# Side-chain changes in a minibinder against a PTS EIIB type-3 domain-containing protein

The target is a PTS EIIB type-3 domain-containing protein from Lactobacillaceae.

Target sequence: MLFYKYQLSTGDAIMKNVLLVCGQGISSQLFLGEAKRTAETQRVPLHFSATSLMEVTPELLAEQDLVLLAPQVAYQAKMRAKIGDQVQTAPIPNDIYGWLNSQALVKYACHQLNFAPAAVTVAY

Starting binder, the first parent sequence: NFILTDKERKEMQKRFKKEFKEIKKLIKEGNREEAIKKFKKIYKKLKKAEKIALINYMWADIFYDDFEGFIEFIKEVLN

Predicted starting complex, target first:
Amino acid sequence: MLFYKYQLSTGDAIMKNVLLVCGQGISSQLFLGEAKRTAETQRVPLHFSATSLMEVTPELLAEQDLVLLAPQVAYQAKMRAKIGDQVQTAPIPNDIYGWLNSQALVKYACHQLNFAPAAVTVAY
Amino acid sequence: NFILTDKERKEMQKRFKKEFKEIKKLIKEGNREEAIKKFKKIYKKLKKAEKIALINYMWADIFYDDFEGFIEFIKEVLN
Repeated sequence: MLFYKYQLSTGDAIMKNVLLVCGQGISSQLFLGEAKRTAETQRVPLHFSATSLMEVTPELLAEQDLVLLAPQVAYQAKMRAKIGDQVQTAPIPNDIYGWLNSQALVKYACHQLNFAPAAVTVAY
Repeated sequence: NFILTDKERKEMQKRFKKEFKEIKKLIKEGNREEAIKKFKKIYKKLKKAEKIALINYMWADIFYDDFEGFIEFIKEVLN
């Protein structure tokens, strides 16, 4: 797959892969698009992707530095157990996901990954 | 556009903060009829992006564990 080679060739910073695991619906794709734009605009080294819980595989998880769970996924222990603990996993706060707040999502992801906060501007 | 800008989101949150809190309280108390009435008044005045955000917020914050309840609520609002 050429996706990883493309990502490596686009910057000097170490990019972190962040996977959003969502229930369903068009709002997840809109949120993904805004998260990508926000990370690019703020020059934060995050690569966002999204999938449904049904499409999660161990191979996909092995590619991720952080997995973020939509509220509809995060509330059930059985659904969280399917992801397991092989990758850092965190629930997206309800108000961040609910308002499709890409600014706060990027900050939240950076916090979970222990990025240097001085390199990230937060506006929420 | 289908998604609010940061400015639009902040303005909407400020504008409706009290009403959103009241609607959430009414739903948690089982007073669904009053919650729907209040929600309809807000919803009908919103732009497309604001409608999408409000629906998604209701799902994420109130109905995340009750998809059937979410669908029934939205059907009544759109009726």

All structures and outcomes here are computed predictions, not assay measurements.

Design 1. I3K changes a binder loop residue that lies against target L30, E34 and L100. Relative to the parent sequence, predicted binding is far worse. No reliable complex emerges. Although lysine could in principle pair with E34, the two target leucines probably make this a poor place for a charge.

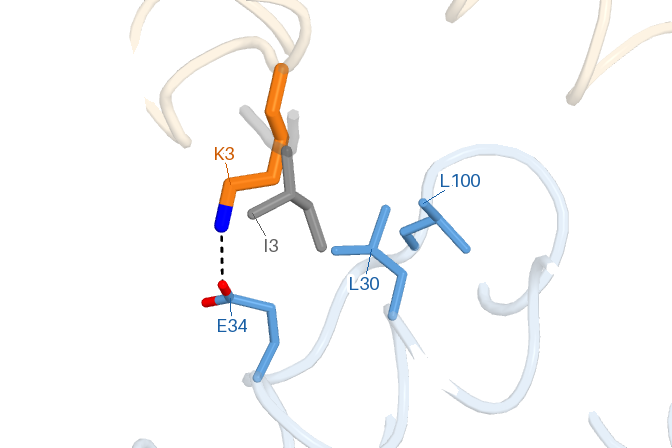
I3K with target L30, E34 and L100; in close-ups the old side chain is gray, the new one orange and target residues blue. Each close-up shows one of several predicted models, with close polar atoms joined by dashes; a bond that most other predictions lack is treated as absent in the text.

Design 2. D61N removes the charge from a residue of binder helix 3 that touches target N94. The binder with D61N is predicted to underperform the parent sequence. N61 keeps that contact and adds a hydrogen bond to the N94 backbone, but binder Y57 stops packing against target G98. The new bond apparently does not repay the loss of charge or packing.

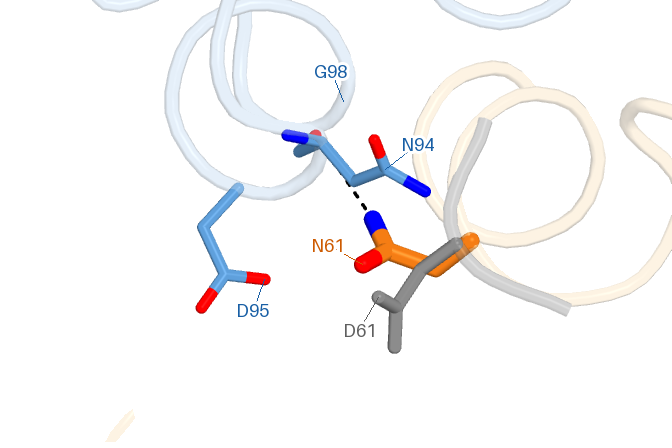
D61N with target N94, D95 and G98.

Design 3. A60K replaces a small helix 3 residue whose backbone hydrogen-bonds to target N94. Introduced into the binder, it gives a computed affinity that is severely compromised. The binder cannot be placed with confidence. With the backbone so near the target, there is probably too little room for a long, charged side chain.

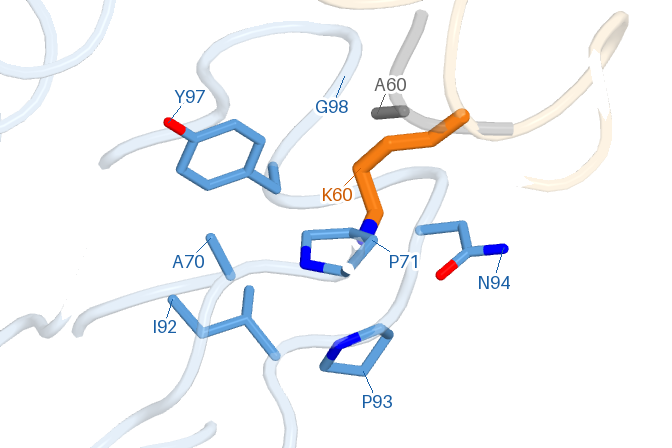
A60K laid onto the parent's pose, with target residues including P71, N94, Y97 and G98.

Design 4. M12R/F20I alters two residues of binder helix 1, both resting on target W99. The prediction marks this as a much worse binder, with no dependable bound arrangement. Arginine brings a charge to a largely nonpolar contact and isoleucine has less reach than phenylalanine. Either could disturb the packing around the tryptophan.

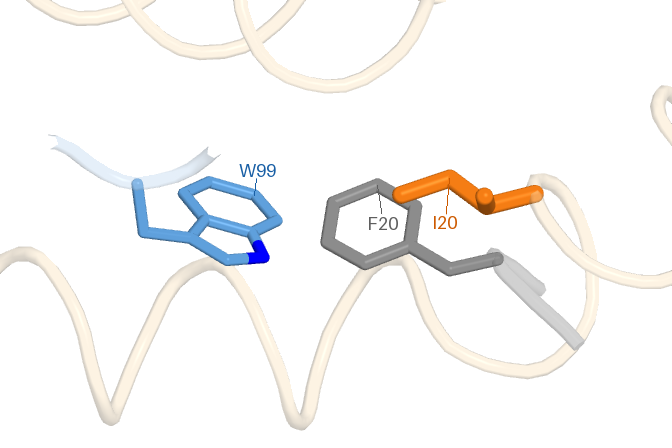
F20I with target W99.

Design 5. N56D/Y57F changes neighbors in helix 3. Binder N56 touches target S27 and L100 and hydrogen-bonds to S27 and the backbone of Y97 and G98; binder Y57 lies against target G98 and W99, sharing a backbone hydrogen bond with G98. Once both changes are made, the binder is expected to grip far more loosely than the parent sequence, and its placement is uncertain. Aspartate cannot donate hydrogen bonds as the amide does, which is a plausible cause, although loss of the tyrosine hydroxyl may contribute.

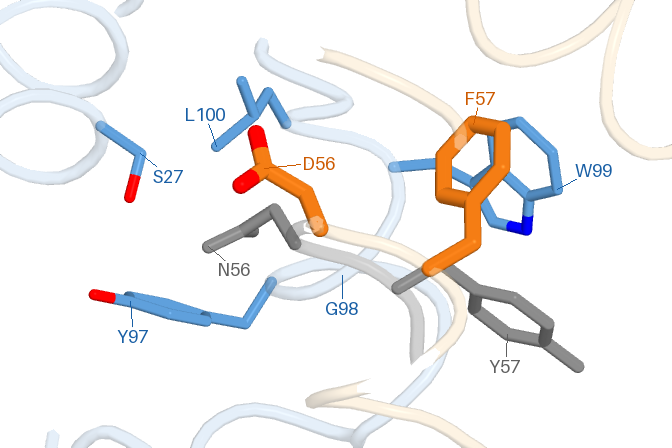
N56D/Y57F laid onto the parent's pose, with target S27, Y97, G98, W99 and L100.

Design 6. A53T enlarges a helix 3 residue in contact with target W99. Against the target, it makes for a better predicted binder. T53 still touches W99 and gains no new partner, so the contacts alone do not explain the result; a small branched side chain may fill the space more snugly. This design becomes the parent sequence.

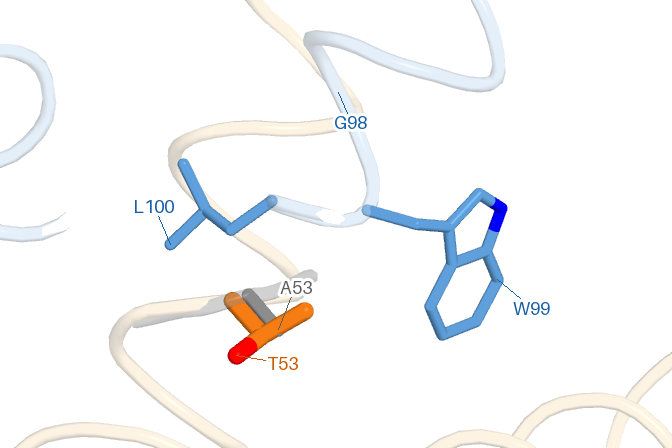
A53T with target G98, W99 and L100.

Design 7. N56F/Y64S replaces the binder asparagine bonded to target S27, Y97 and G98, together with a loop tyrosine that covers target P71, Q72 and Y75. Compared with the parent sequence, computed binding is far worse. No convincing complex forms. Phenylalanine is bulky and cannot make the amide's hydrogen bonds, while serine gives up most of the tyrosine's surface, so both changes may do harm.

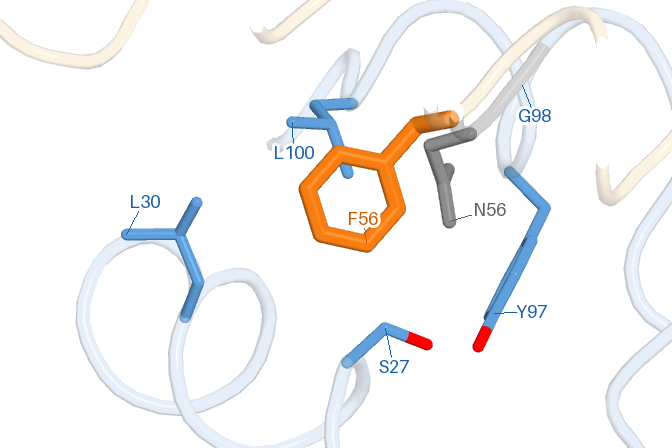
N56F with target S27, L30, Y97, G98 and L100.

Design 8. T53Q lengthens the binder side chain that now sits against target W99. The binder with T53Q is predicted to fall far short of the parent sequence. Q53 keeps W99 and hydrogen-bonds to the target G98 backbone, and binder R9 gains contact with target L100 and bonds to the W99 and L100 backbone. However, binder F2 loses target L30, and binder I3 loses target E34 and L100. Glutamine may be too long for a space that accepts alanine and threonine, shifting the binder at the expense of its N-terminal packing.

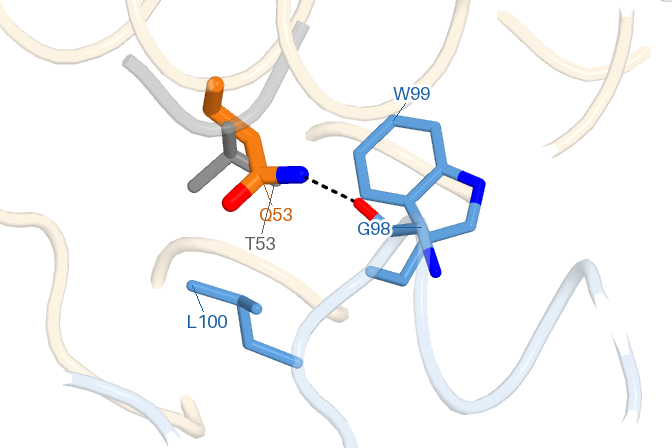
T53Q with target G98, W99 and L100.

Design 9. I3L/R9H changes the binder isoleucine on target L30, E34 and L100, and a helix 1 arginine that touches target W99 and hydrogen-bonds to N101. Introduced together, the changes sharply reduce the modelled affinity. The binding mode is unresolved. Histidine is shorter than arginine and mostly neutral, so it may not span W99 and N101, but leucine's different branching could also matter.

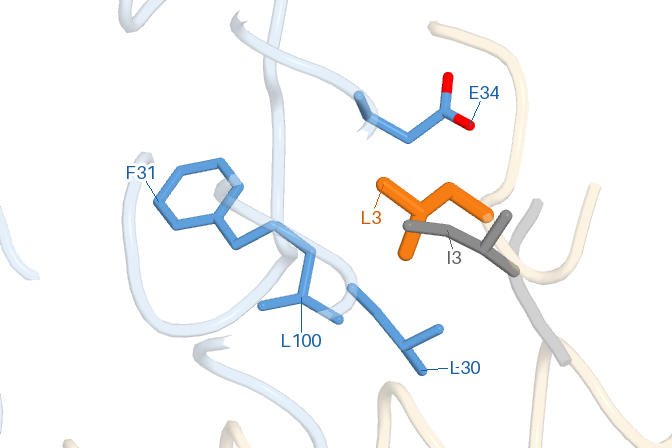
I3L with target L30, F31, E34 and L100.

Design 10. F2L/L54V trims a binder loop residue lying on target L30 and a helix 3 residue with no persistent target contact. By prediction, this is probably a better binder. L2 still meets L30, and V54 stays out of the interface. The contacts offer no clear reason: leucine may fit L30 better, or valine may adjust the binder's own packing. Both changes join A53T in the parent sequence.

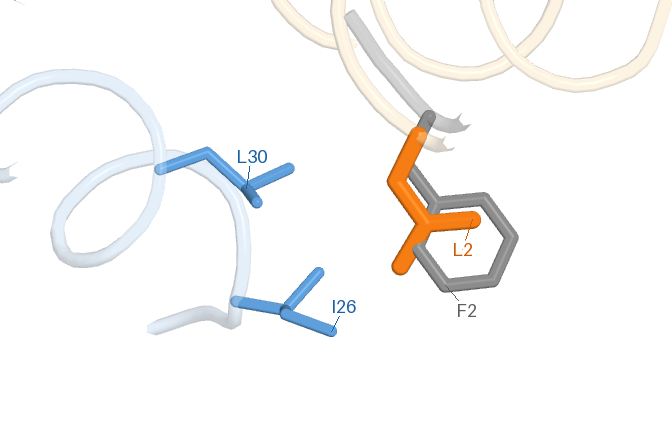
F2L with target I26 and L30.

Design 11. N56F/Y64E again replaces the asparagine bonded to target S27, Y97 and G98, this time putting an acid in place of the tyrosine on target P71, Q72 and Y75. Once these changes are made, the binder is expected to hold the target much more loosely than the parent sequence does. No trustworthy placement is found. N56F is shared with design 7 and is a likely cause, but both designs also lose the ring at binder position 64, so neither isolates it.

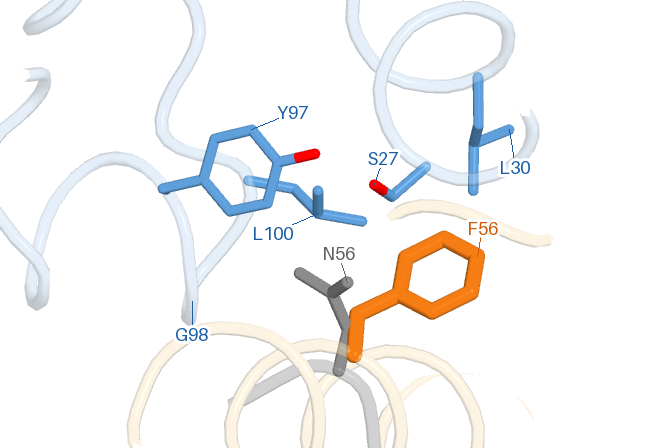
N56F with target S27, L30, Y97, G98 and L100.

Design 12. M12F/K17E makes a helix 1 contact with target W99 aromatic and reverses the charge of a binder residue that has no lasting target contact. Against the target, the pair leaves predicted binding about unchanged. F12 rests on W99, and E17 finds no steady partner. Position 12 seems to accept another large nonpolar residue, unless the two effects cancel. Neither change is kept.

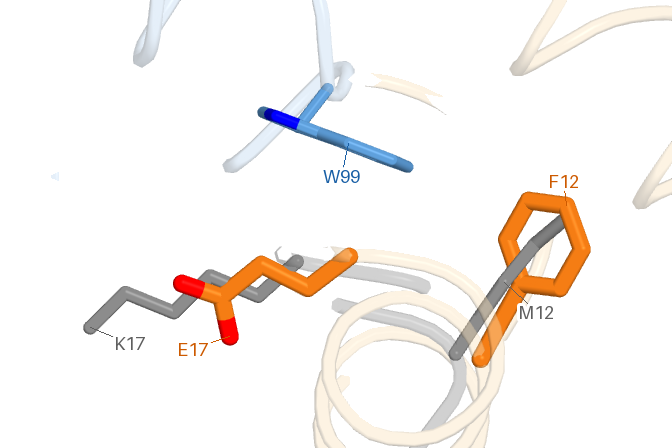
M12F/K17E with target W99.

Design 13. D6E/F20L lengthens a helix 1 acid that touches target Q103 and shrinks a helix 1 contact with target W99. Relative to the parent sequence, computed binding is better. E6 and L20 keep the same partners, leaving the source of the gain unclear. Glutamate may reach Q103 more easily, or leucine may sit more comfortably against the tryptophan. Both changes enter the parent sequence.

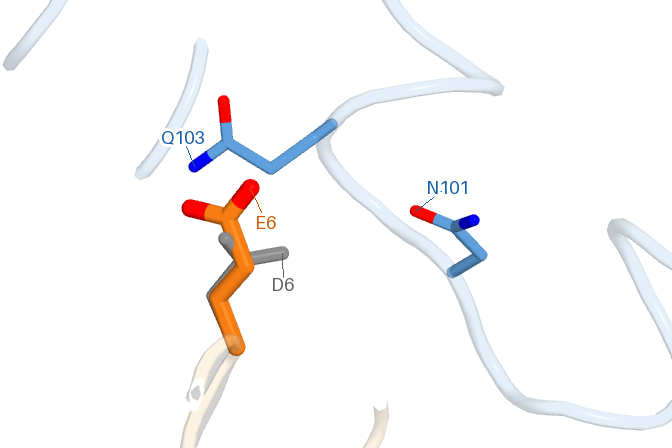
D6E with target N101 and Q103.

Design 14. Q13M/D65E changes a helix 1 glutamine on target W99 and a binder loop aspartate on target Y75. The binder with this pair is predicted to underperform the parent sequence. M13 and E65 retain those contacts, so the cause is not evident. The polar amide at position 13 or the shorter acid at position 65 may suit its surroundings better.

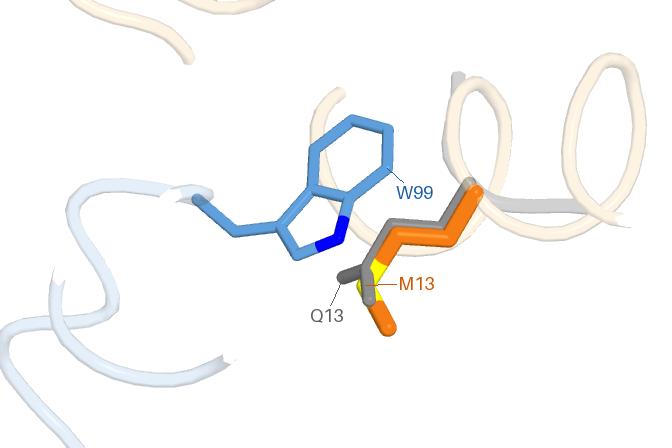
Q13M with target W99.

Design 15. Y57N/Y64W removes the binder ring that lies on target G98 and W99 and enlarges the one on target P71, Q72 and Y75. Introduced into the binder, the pair gives a much weaker computed affinity. N57 keeps the backbone hydrogen bond to G98 and adds one from its side chain, but loses W99, while W64 retains the tyrosine's partners. Elsewhere, binder K17 comes to touch W99 and binder D61 leaves target N94. Lost aromatic packing on W99 is a likely reason, though the bulk of W64 may also displace the binder.

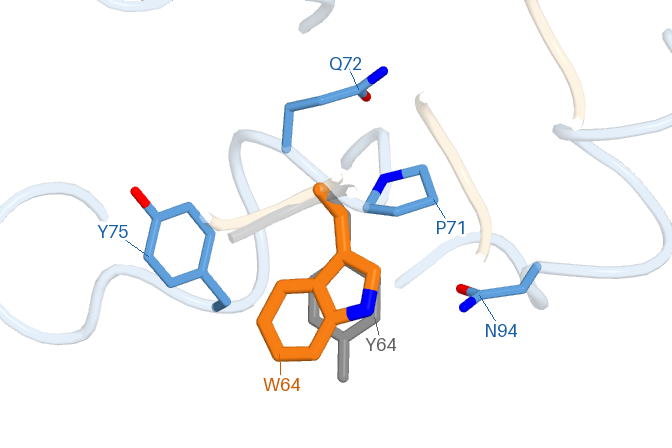
Y64W with target P71, Q72, Y75 and N94.

Design 16. D61E extends the helix 3 acid that contacts target N94. The prediction suggests a neutral change. E61 only grazes target N94 and D95, while binder A60 recovers a backbone hydrogen bond to N94 that the current parent lacks. Taken with D61N, this suggests that negative charge matters more here than side-chain length. The parent sequence keeps D61.

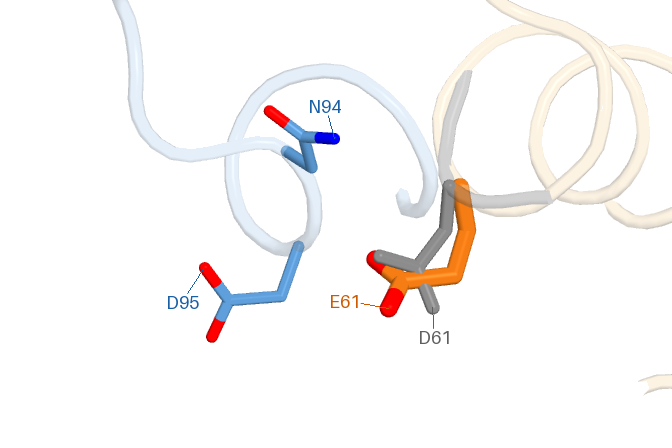
D61E with target N94 and D95.

Design 17. Q13A/A60E shortens the binder glutamine on target W99 and replaces the alanine that, in the current parent, sits against target Y97. Once both changes are made, the binder is expected to grip far more loosely than the parent sequence. No well-defined complex results. Since lysine at position 60 also fares badly, crowding or burial of either charge is a plausible explanation, although Q13A may add to the loss.

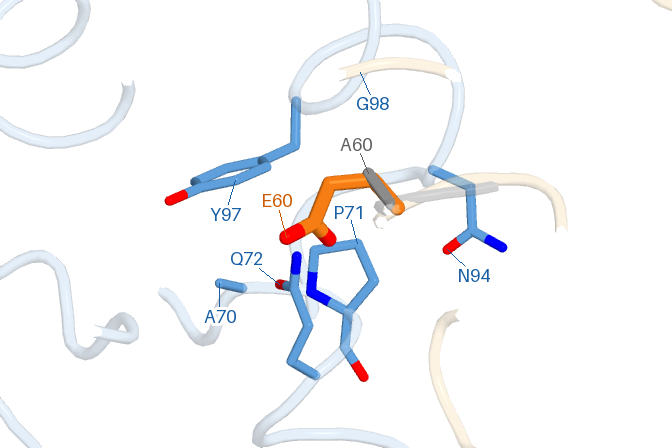
A60E laid onto the parent's pose, with target residues including P71, N94, Y97 and G98.

The best overall is design 13, which carries F2L/D6E/F20L/A53T/L54V. It is predicted to bind far better than the starting binder, and its interface is modelled with confidence.

Final sequence: NLILTEKERKEMQKRFKKELKEIKKLIKEGNREEAIKKFKKIYKKLKKAEKITVINYMWADIFYDDFEGFIEFIKEVLN

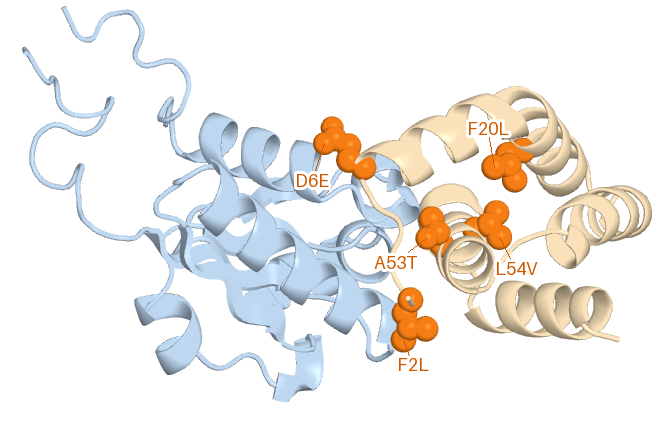
The final complex, with the target pale blue, the binder pale orange and side chains that differ from the start as orange spheres.

The predictions favor a binder that surrounds target W99 and holds helix 3 close to the backbone of target Y97 and G98. Around W99, the favored binder residues are R9, a large nonpolar residue at 12 (methionine or phenylalanine), Q13, L20, a compact threonine at 53 and an aromatic Y57. Binder N56 supplies an amide for hydrogen bonding, position 60 is best left as alanine, and position 61 prefers an acid. On one flank, the aliphatic binder residues L2, I3 and I52 cover target L30 and L100, and binder E6 meets target Q103. On the other, binder W59, Y64 and D65 cover target P71, Q72 and Y75. Only the preferences at positions 3, 53, 60 and 61 rest on single changes; the others are inferred from paired changes or modelled contacts.

The predictions disfavor lysine at binder position 3, glutamine at 53, long charged residues at 60, and the paired changes that replace N56 or remove the ring at 57. An added hydrogen bond does not help in the designs that also lose packing. The predicted gains come from modest changes in size and shape that preserve existing contacts.